Minibinder edits against a MarR family transcriptional regulator

The site on this DNA-binding MarR family regulator from Micrococcales posed a problem of mixed chemistry. Its helices presented arginines, glutamates and histidines among small nonpolar patches, so a binder had to accommodate both signs of charge while burying hydrophobic surface. All structures and outcomes here were computed, and none was tested experimentally.

Target sequence: MSEARGGPGAGHGGHGATDPAELLMRAARTLRRRSAEALAPWELSPHHVRALRVVCAGAGGGETRLSDVAAALRIAPRSATEVVDVLEARGLVERSPSALDRRAVVVRPTAEGERVRAAVERHRAEQSASFLGALTPEERDTLAELLRKVLDE

Starting binder sequence: GSYEQVYEAGISLEESGDTPENVAVDLVLEAPDEPIQDVSAVHSIYMNLPKIKEKAKNIKEGESVVLFFDKGIKLELIFKDGTLYAKVYKEKQ

Co-folded model of the target and the binder:
């Protein structure tokens, strides 16, 4: 018999009230959904966003190879090729032979790729802030403290 | 080929406190990656979240909706006894 049904009645603790664990699960689902839907303007999935982030992070320090993308995402090399194909078709990255090993494929971000990576990260941050928008900054800090306590135990 | 069910889950609309269209998205996002270990298939699901929401928005008790995605993925949404179910199928090779 479930008590999760909200409704009129004489019950003192049953008005749609849900234990904190159930509320946490509902909040997590909502945040996940909103984060997934926030990618729609770019028509990218999480694998594509992660790959773009990896490629952009590597641009300042040397060559990012296709095998590095596969390793960072923990996906098969063929899957990394498919992900990079989508990014390249969208003009977000470009391939070239490695200057150090011409049999290796190097992946670099384009200017648009850097802009999209930054825009996606900014939008995700805005979505997280908006989701918690009913909370004051103090309440958000308290929530974080409580969640760390639960996760550390 | 034929299809094999690789995932099934349900969420009660009343218990969720959310709309059928949002619950439908939640259900597909909870599907485990392992049965659908095709990055392109996962991408196709993400590109079709608005279509999934549209099809779920007006689903009524006793109805079901079937959606086909790239890479042999089929999604069936079923509304029964106040619960929205999602069944994910993968086409056999």
């Amino acid at each position: 018999m479930s008590e999760a049904r909200g409704g009129p009645g004489a019950g003192h603790g049953g008005h749609g009230a849900t234990d904190p664990a159930e509320l946490l699960m509902r909040a997590a689902r909502t945040l996940r959904r909103r984060s997934a839907e926030a990618l729609a303007p770019w028509e990218l999935s999480p694998h594509h966003v992660r790959a773009l982030r990896v490629v952009c992070a590597g641009a300042g320090g040397g060559e990012t190879r296709l095998s590095d993308v596969a390793a960072a995402l923990r996906i098969a090399p063929r899957s990394a090729t498919e992900v990079v194909d989508v990014l390249e078709a969208r003009g977000l990255v470009e391939r070239s032979p490695s200057a150090l090993d011409r049999r290796a494929v190097v992946v670099r971000p384009t200017a648009e790729g850097e802009r999209v990576r930054a825009a996606v990260e900014r939008h995700r941050a805005e979505q997280s802030a908006s989701f918690l928008g009913a909370l004051t900054p103090e309440e958000r800090d308290t929530l974080a403290e409580l969640l760390r306590k639960v996760l550390d135990e | 080929g034929s299809y094999e069910q690789v995932y099934e889950a349900g969420i009660s609309l009343e218990e969720s406190g959310d709309t059928p269209e949002n619950v439908a998205v939640d259900l597909v996002l909870e599907a485990p990656d392992e049965p659908i270990q095709d990055v392109s298939a996962v991408h196709s699901i993400y590109m079709n979240l608005p279509k999934i929401k549209e099809k779920a928005k007006n689903i009524k008790e006793g109805e079901s909706v079937v959606l086909f995605f790239d890479k042999g993925i089929k999604l069936e949404l079923i509304f029964k006894d106040g619960t929205l179910y999602a069944k994910v199928y993968k086409e056999k090779q």

The starting design, the first baseline, laid its first helix against the target's Arg29, Arg32 and Arg33, and its second across the stretch from Ala36 to His48. Each variant was compared with the baseline, the best design up to that point.

The first variant put glutamate in place of the binder's Lys53, which formed a salt bridge with the target's Glu37. It ranked far worse. The pose shifted, and Glu53 paired with the target's Arg33 while lying near Glu37. Turning an attraction into a repulsion probably outweighed the new pairing.

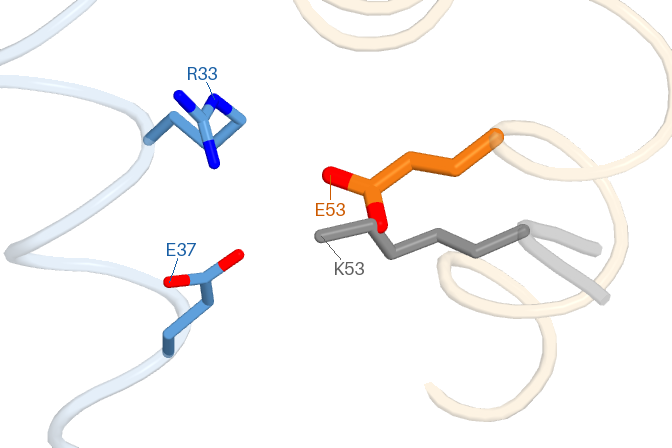
Glutamate in place of Lys53 near the target's Arg33 and Glu37, with the old side chain gray, the new one orange and target residues blue. The close-ups each come from a single predicted structure, whose polar contacts are dashed; the text follows the consensus of the predictions, so the two can differ.

Next came arginine in place of Glu14, tyrosine in place of Asp26, phenylalanine in place of Tyr46 and alanine in place of Leu49. Asp26 had met the target's Arg29 and Arg33, Tyr46 had rested on its Ala36, Ser45 and Pro46, Leu49 had grazed it, and Glu14 had no lasting contact. The calculation strongly disfavored the set. No reliable pose emerged, and no single edit could be blamed.

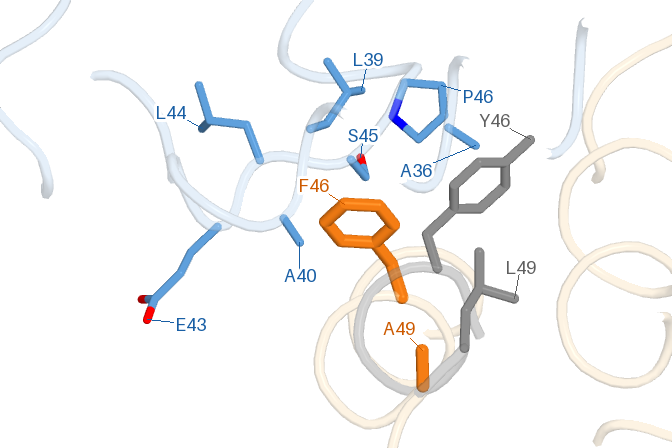
Phenylalanine in place of Tyr46 and alanine in place of Leu49, with target residues including Ala36, Ser45 and Pro46.

Threonine in place of Glu14 altered only that loop residue, which had no regular partner on the target. This was a much poorer predicted binder, with no dependable pose. The contacts did not explain it.

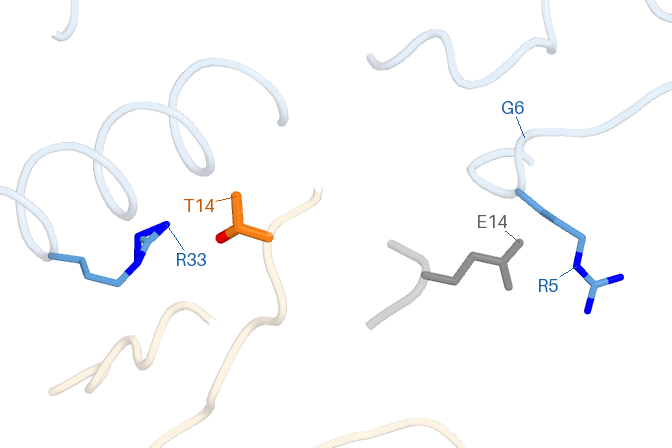
Threonine in place of Glu14, overlaid on the earlier pose, with the target's Arg5, Gly6 and Arg33.

Tyrosine then went in place of the binder's His43, which lay against the target's Leu44, Ser45 and His48 and hydrogen-bonded to the last. The variant ranked better and became the baseline. Tyr43 stayed against His48 and hydrogen-bonded to the target's Arg90, while the binder's Val42 met the target's His47. The longer, hydroxyl-tipped side chain probably reached a partner that histidine could not.

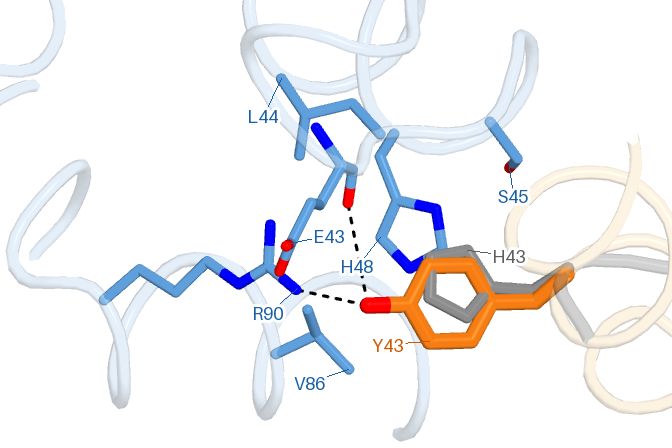
Tyrosine in place of His43, with the target's Leu44, His48 and Arg90.

Glutamine in place of Leu49 changed a residue now resting on the target's Ala36. It was predicted to destabilize the complex greatly. Gln49 only brushed Ala36, and the binder's Tyr46 lost the target's Leu39. A polar amide was probably ill suited to this nonpolar cluster.

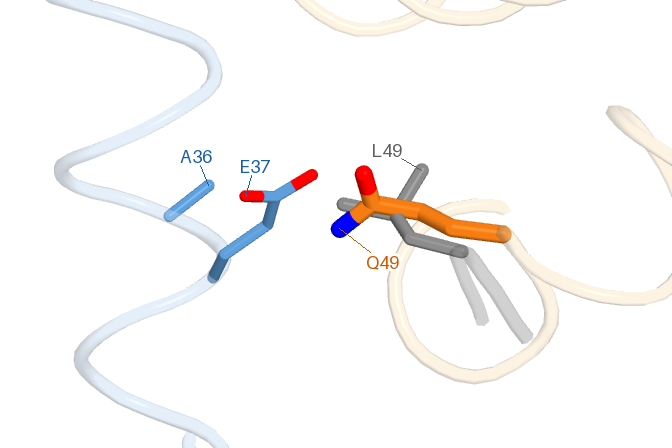
Glutamine in place of Leu49, with the target's Ala36 and Glu37.

Isoleucine in place of Val25 enlarged a side chain that leaned on the target's Arg33. The ranking hardly moved, and the baseline stood. Ile25 made the same contact, so the extra carbon apparently added little.

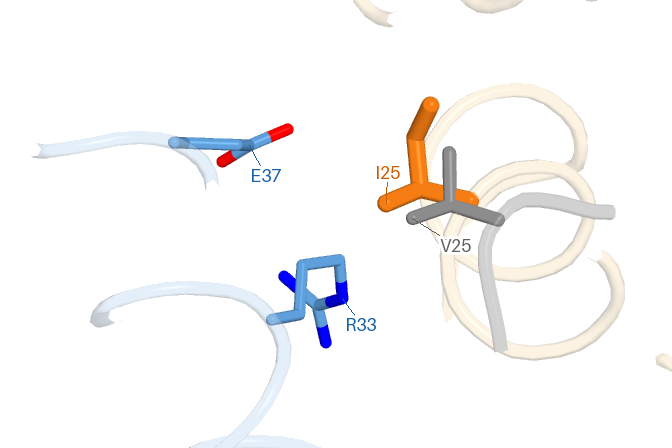
Isoleucine in place of Val25, with the target's Arg33 and Glu37.

Another variant had glutamine in place of Val42, which sat against the target's His47. The edit was expected to hurt. Gln42 hydrogen-bonded to the target's Ser45 and His47 backbone, but the binder's Leu29 lost its backbone bond to Arg32 and Tyr46 lost Leu39. The new bonds may not have repaid those losses and the cost of stripping water from an amide.

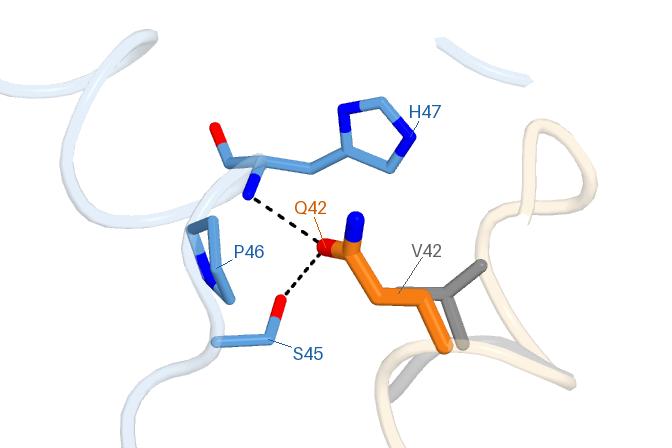
Glutamine in place of Val42, with the target's Ser45, Pro46 and His47.

Tyrosine in place of Asn22, serine in place of Pro35, phenylalanine in place of Tyr43 and glutamine in place of Leu49 came together. Asn22 had hydrogen-bonded to the target's Arg33, Tyr43 had engaged its His48 and Arg90, Leu49 had touched its Ala36, and Pro35 had no stable contact. The variant ranked far worse, and its placement was uncertain. Gln49 had already been costly alone, so little could be concluded about the others.

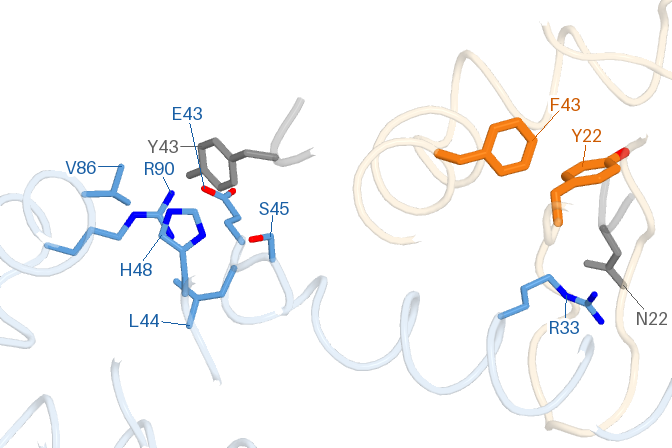
Phenylalanine in place of Tyr43 and tyrosine in place of Asn22, overlaid on the earlier pose, with the target's Arg33, His48 and Arg90.

Leucine in place of Met47 changed a binder residue lying on the target's Glu43 and Leu44. The calculation favored it, and it was carried forward. Leu47 kept only Glu43, but the binder's Tyr43 now reached Leu44 and Ile11 regained the target's Arg29, though Leu49 left Ala36. The shorter, less flexible side chain may have let the neighboring tyrosine settle.

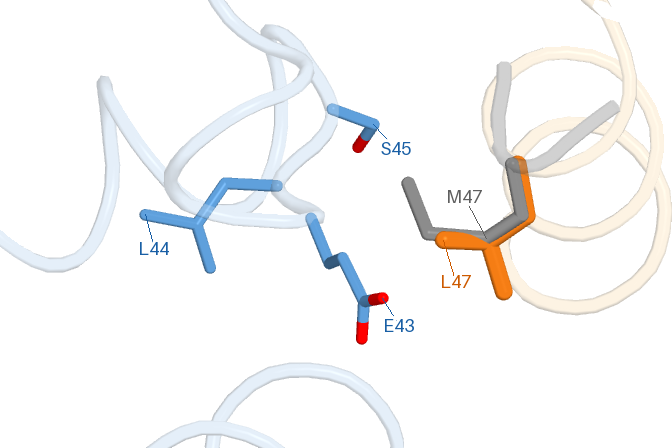
Leucine in place of Met47, with the target's Glu43, Leu44 and Ser45.

Aspartate in place of the binder's Glu30 shortened an acid paired with the target's Arg29. Predicted binding was essentially unchanged, and the edit was not kept. Asp30 paired with the target's Arg32 instead, suggesting that either arginine would serve.

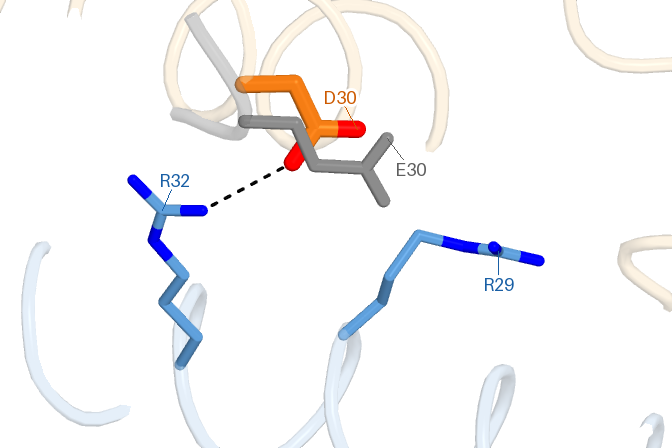
Aspartate in place of Glu30, with the target's Arg29 and Arg32.

Threonine in place of Asp38 removed a negative charge near the target's Glu82. The result was a poorer predicted binder. Thr38 had no consistent contact, and the binder's Tyr43 lost the target's Leu44. Aspartate often caps the start of a helix, so its role here may have been structural.

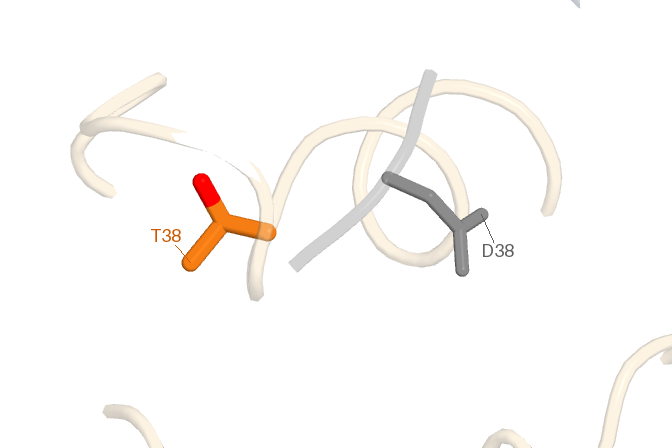
Threonine in place of Asp38, with the old binder overlaid on the new pose and no target residue close enough to draw.

Histidine in place of Lys53 revisited the partner of the target's Glu37. It was strongly disfavored. His53 merely skimmed the target's Arg33, the pose moved, and the binder's Asp18 traded Arg33 for Arg29. With the glutamate result, this suggested that a positive charge facing Glu37 helped hold the binder in register.

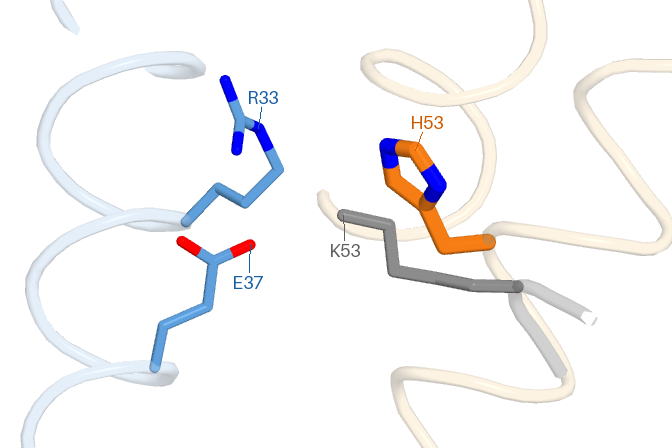
Histidine in place of Lys53, with the target's Arg33 and Glu37.

The next variant combined alanine in place of Ser16, isoleucine in place of Val25, tyrosine in place of Pro35 and lysine in place of Phe69. Ser16 had a backbone hydrogen bond with the target's Arg26, Val25 lay on its Arg33, and the other two had no persistent contact. This better predicted binder became the baseline. Ala16 and Ile25 kept the old contacts and Leu49 returned to Ala36, while the binder's Val39 and Ser40 let go of the target's Val83 and Glu82. The contacts gave no clear reason for the gain, and no single edit could be credited.

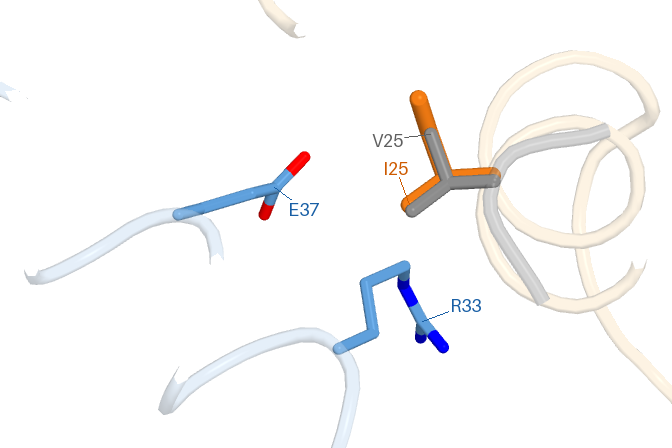
Isoleucine in place of Val25, with the target's Arg33 and Glu37.

Glutamine in place of Val42, still against the target's His47, was then tried on this baseline. It ranked far worse. The pose shifted, and Gln42 found no lasting partner. Both attempts pointed to a preference for a compact nonpolar side chain here.

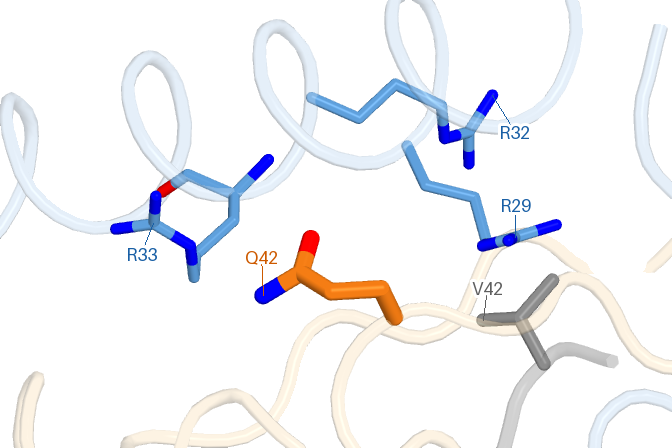
Glutamine in place of Val42, with the old binder overlaid on the new pose and the target's Arg29, Arg32 and Arg33.

Alanine in place of Pro50 altered a second-helix residue that did not engage the target. The calculation was about indifferent, and proline stayed. Ala50 also made no regular contact, which probably explained the tolerance.

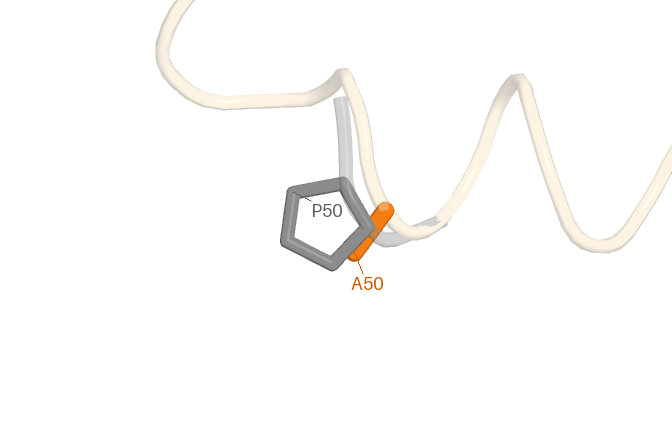
Alanine in place of Pro50, with no target residue close enough to draw.

Tyrosine in place of Ala16, valine in place of Ile25, glycine in place of Asp33 and methionine in place of Leu49 were tested together. The old residues had, respectively, bonded through the backbone to the target's Arg26, leaned on Arg33, grazed His47 and rested on Ala36. The combination was predicted to destabilize the complex. Tyr16 added packing against Arg26 and Arg29 and Val25 kept Arg33, but Gly33 lost touch, Met49 scarcely reached Ala36, and the binder's Ile11 and Leu29 lost their links to Arg29 and Arg32. These losses may have dominated, though the edits could not be separated.

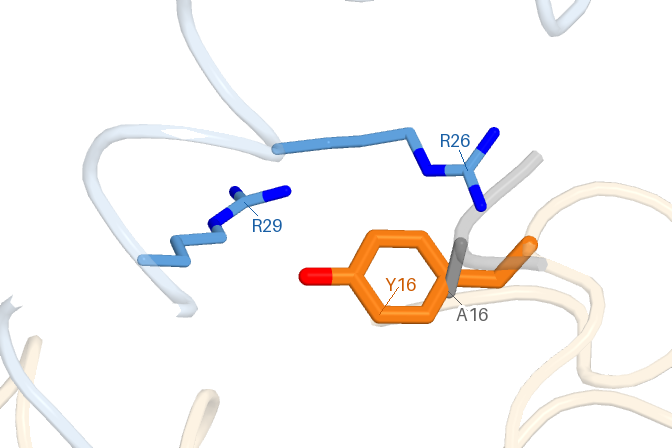
Tyrosine in place of Ala16, with the target's Arg26 and Arg29.

Leucine in place of Asn22 removed an amide that lay against and hydrogen-bonded to the target's Arg33. It was expected to hurt badly. No trustworthy pose was found, plausibly because leucine could not accept a hydrogen bond from the arginine.

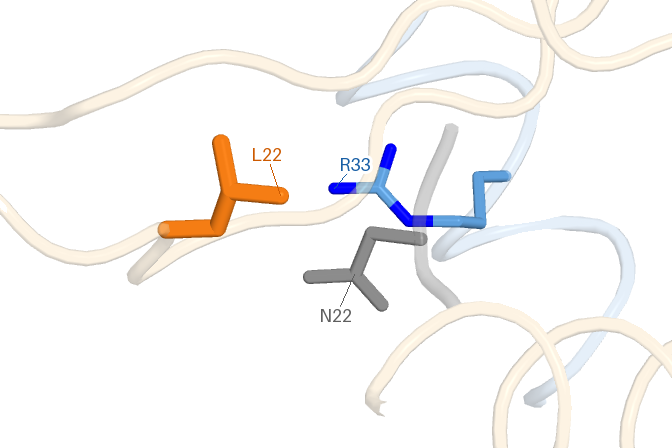
Leucine in place of Asn22, overlaid on the earlier pose, with the target's Arg33.

The best design overall therefore carried Ala16, Ile25, Tyr35, Tyr43, Leu47 and Lys69. It was a far better predicted binder than the start, with a confidently modelled interface.

Final binder sequence: GSYEQVYEAGISLEEAGDTPENVAIDLVLEAPDEYIQDVSAVYSIYLNLPKIKEKAKNIKEGESVVLFKDKGIKLELIFKDGTLYAKVYKEKQ

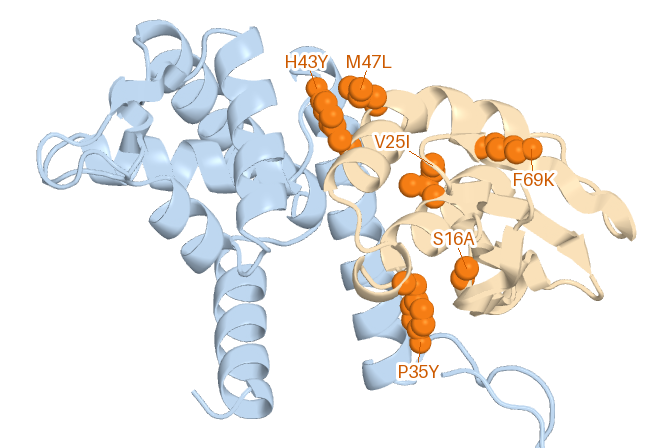
The whole final complex, with the target pale blue, the binder pale orange and side chains that differ from the start as orange spheres.

The predictions favored surrounding the target's Arg33 with the binder's Asp18, Asn22 and Asp26, with valine or isoleucine at 25 and Leu29 against it. Either acid at binder position 30 served the neighboring arginines, while the target's Glu37 called for lysine at 53. Along the second helix, they favored Val42 against the target's His47, Tyr43 spanning its Leu44, His48 and Arg90, Leu47 against its Glu43, and Leu49 near its Ala36. Tyr46 also sat in that patch but was never changed alone. The calculation disfavored glutamine at binder position 42 or 49, leucine at 22 and loss of the positive charge at 53. It also disfavored threonine in place of Glu14 or Asp38, although neither acid made a steady attractive contact with the target.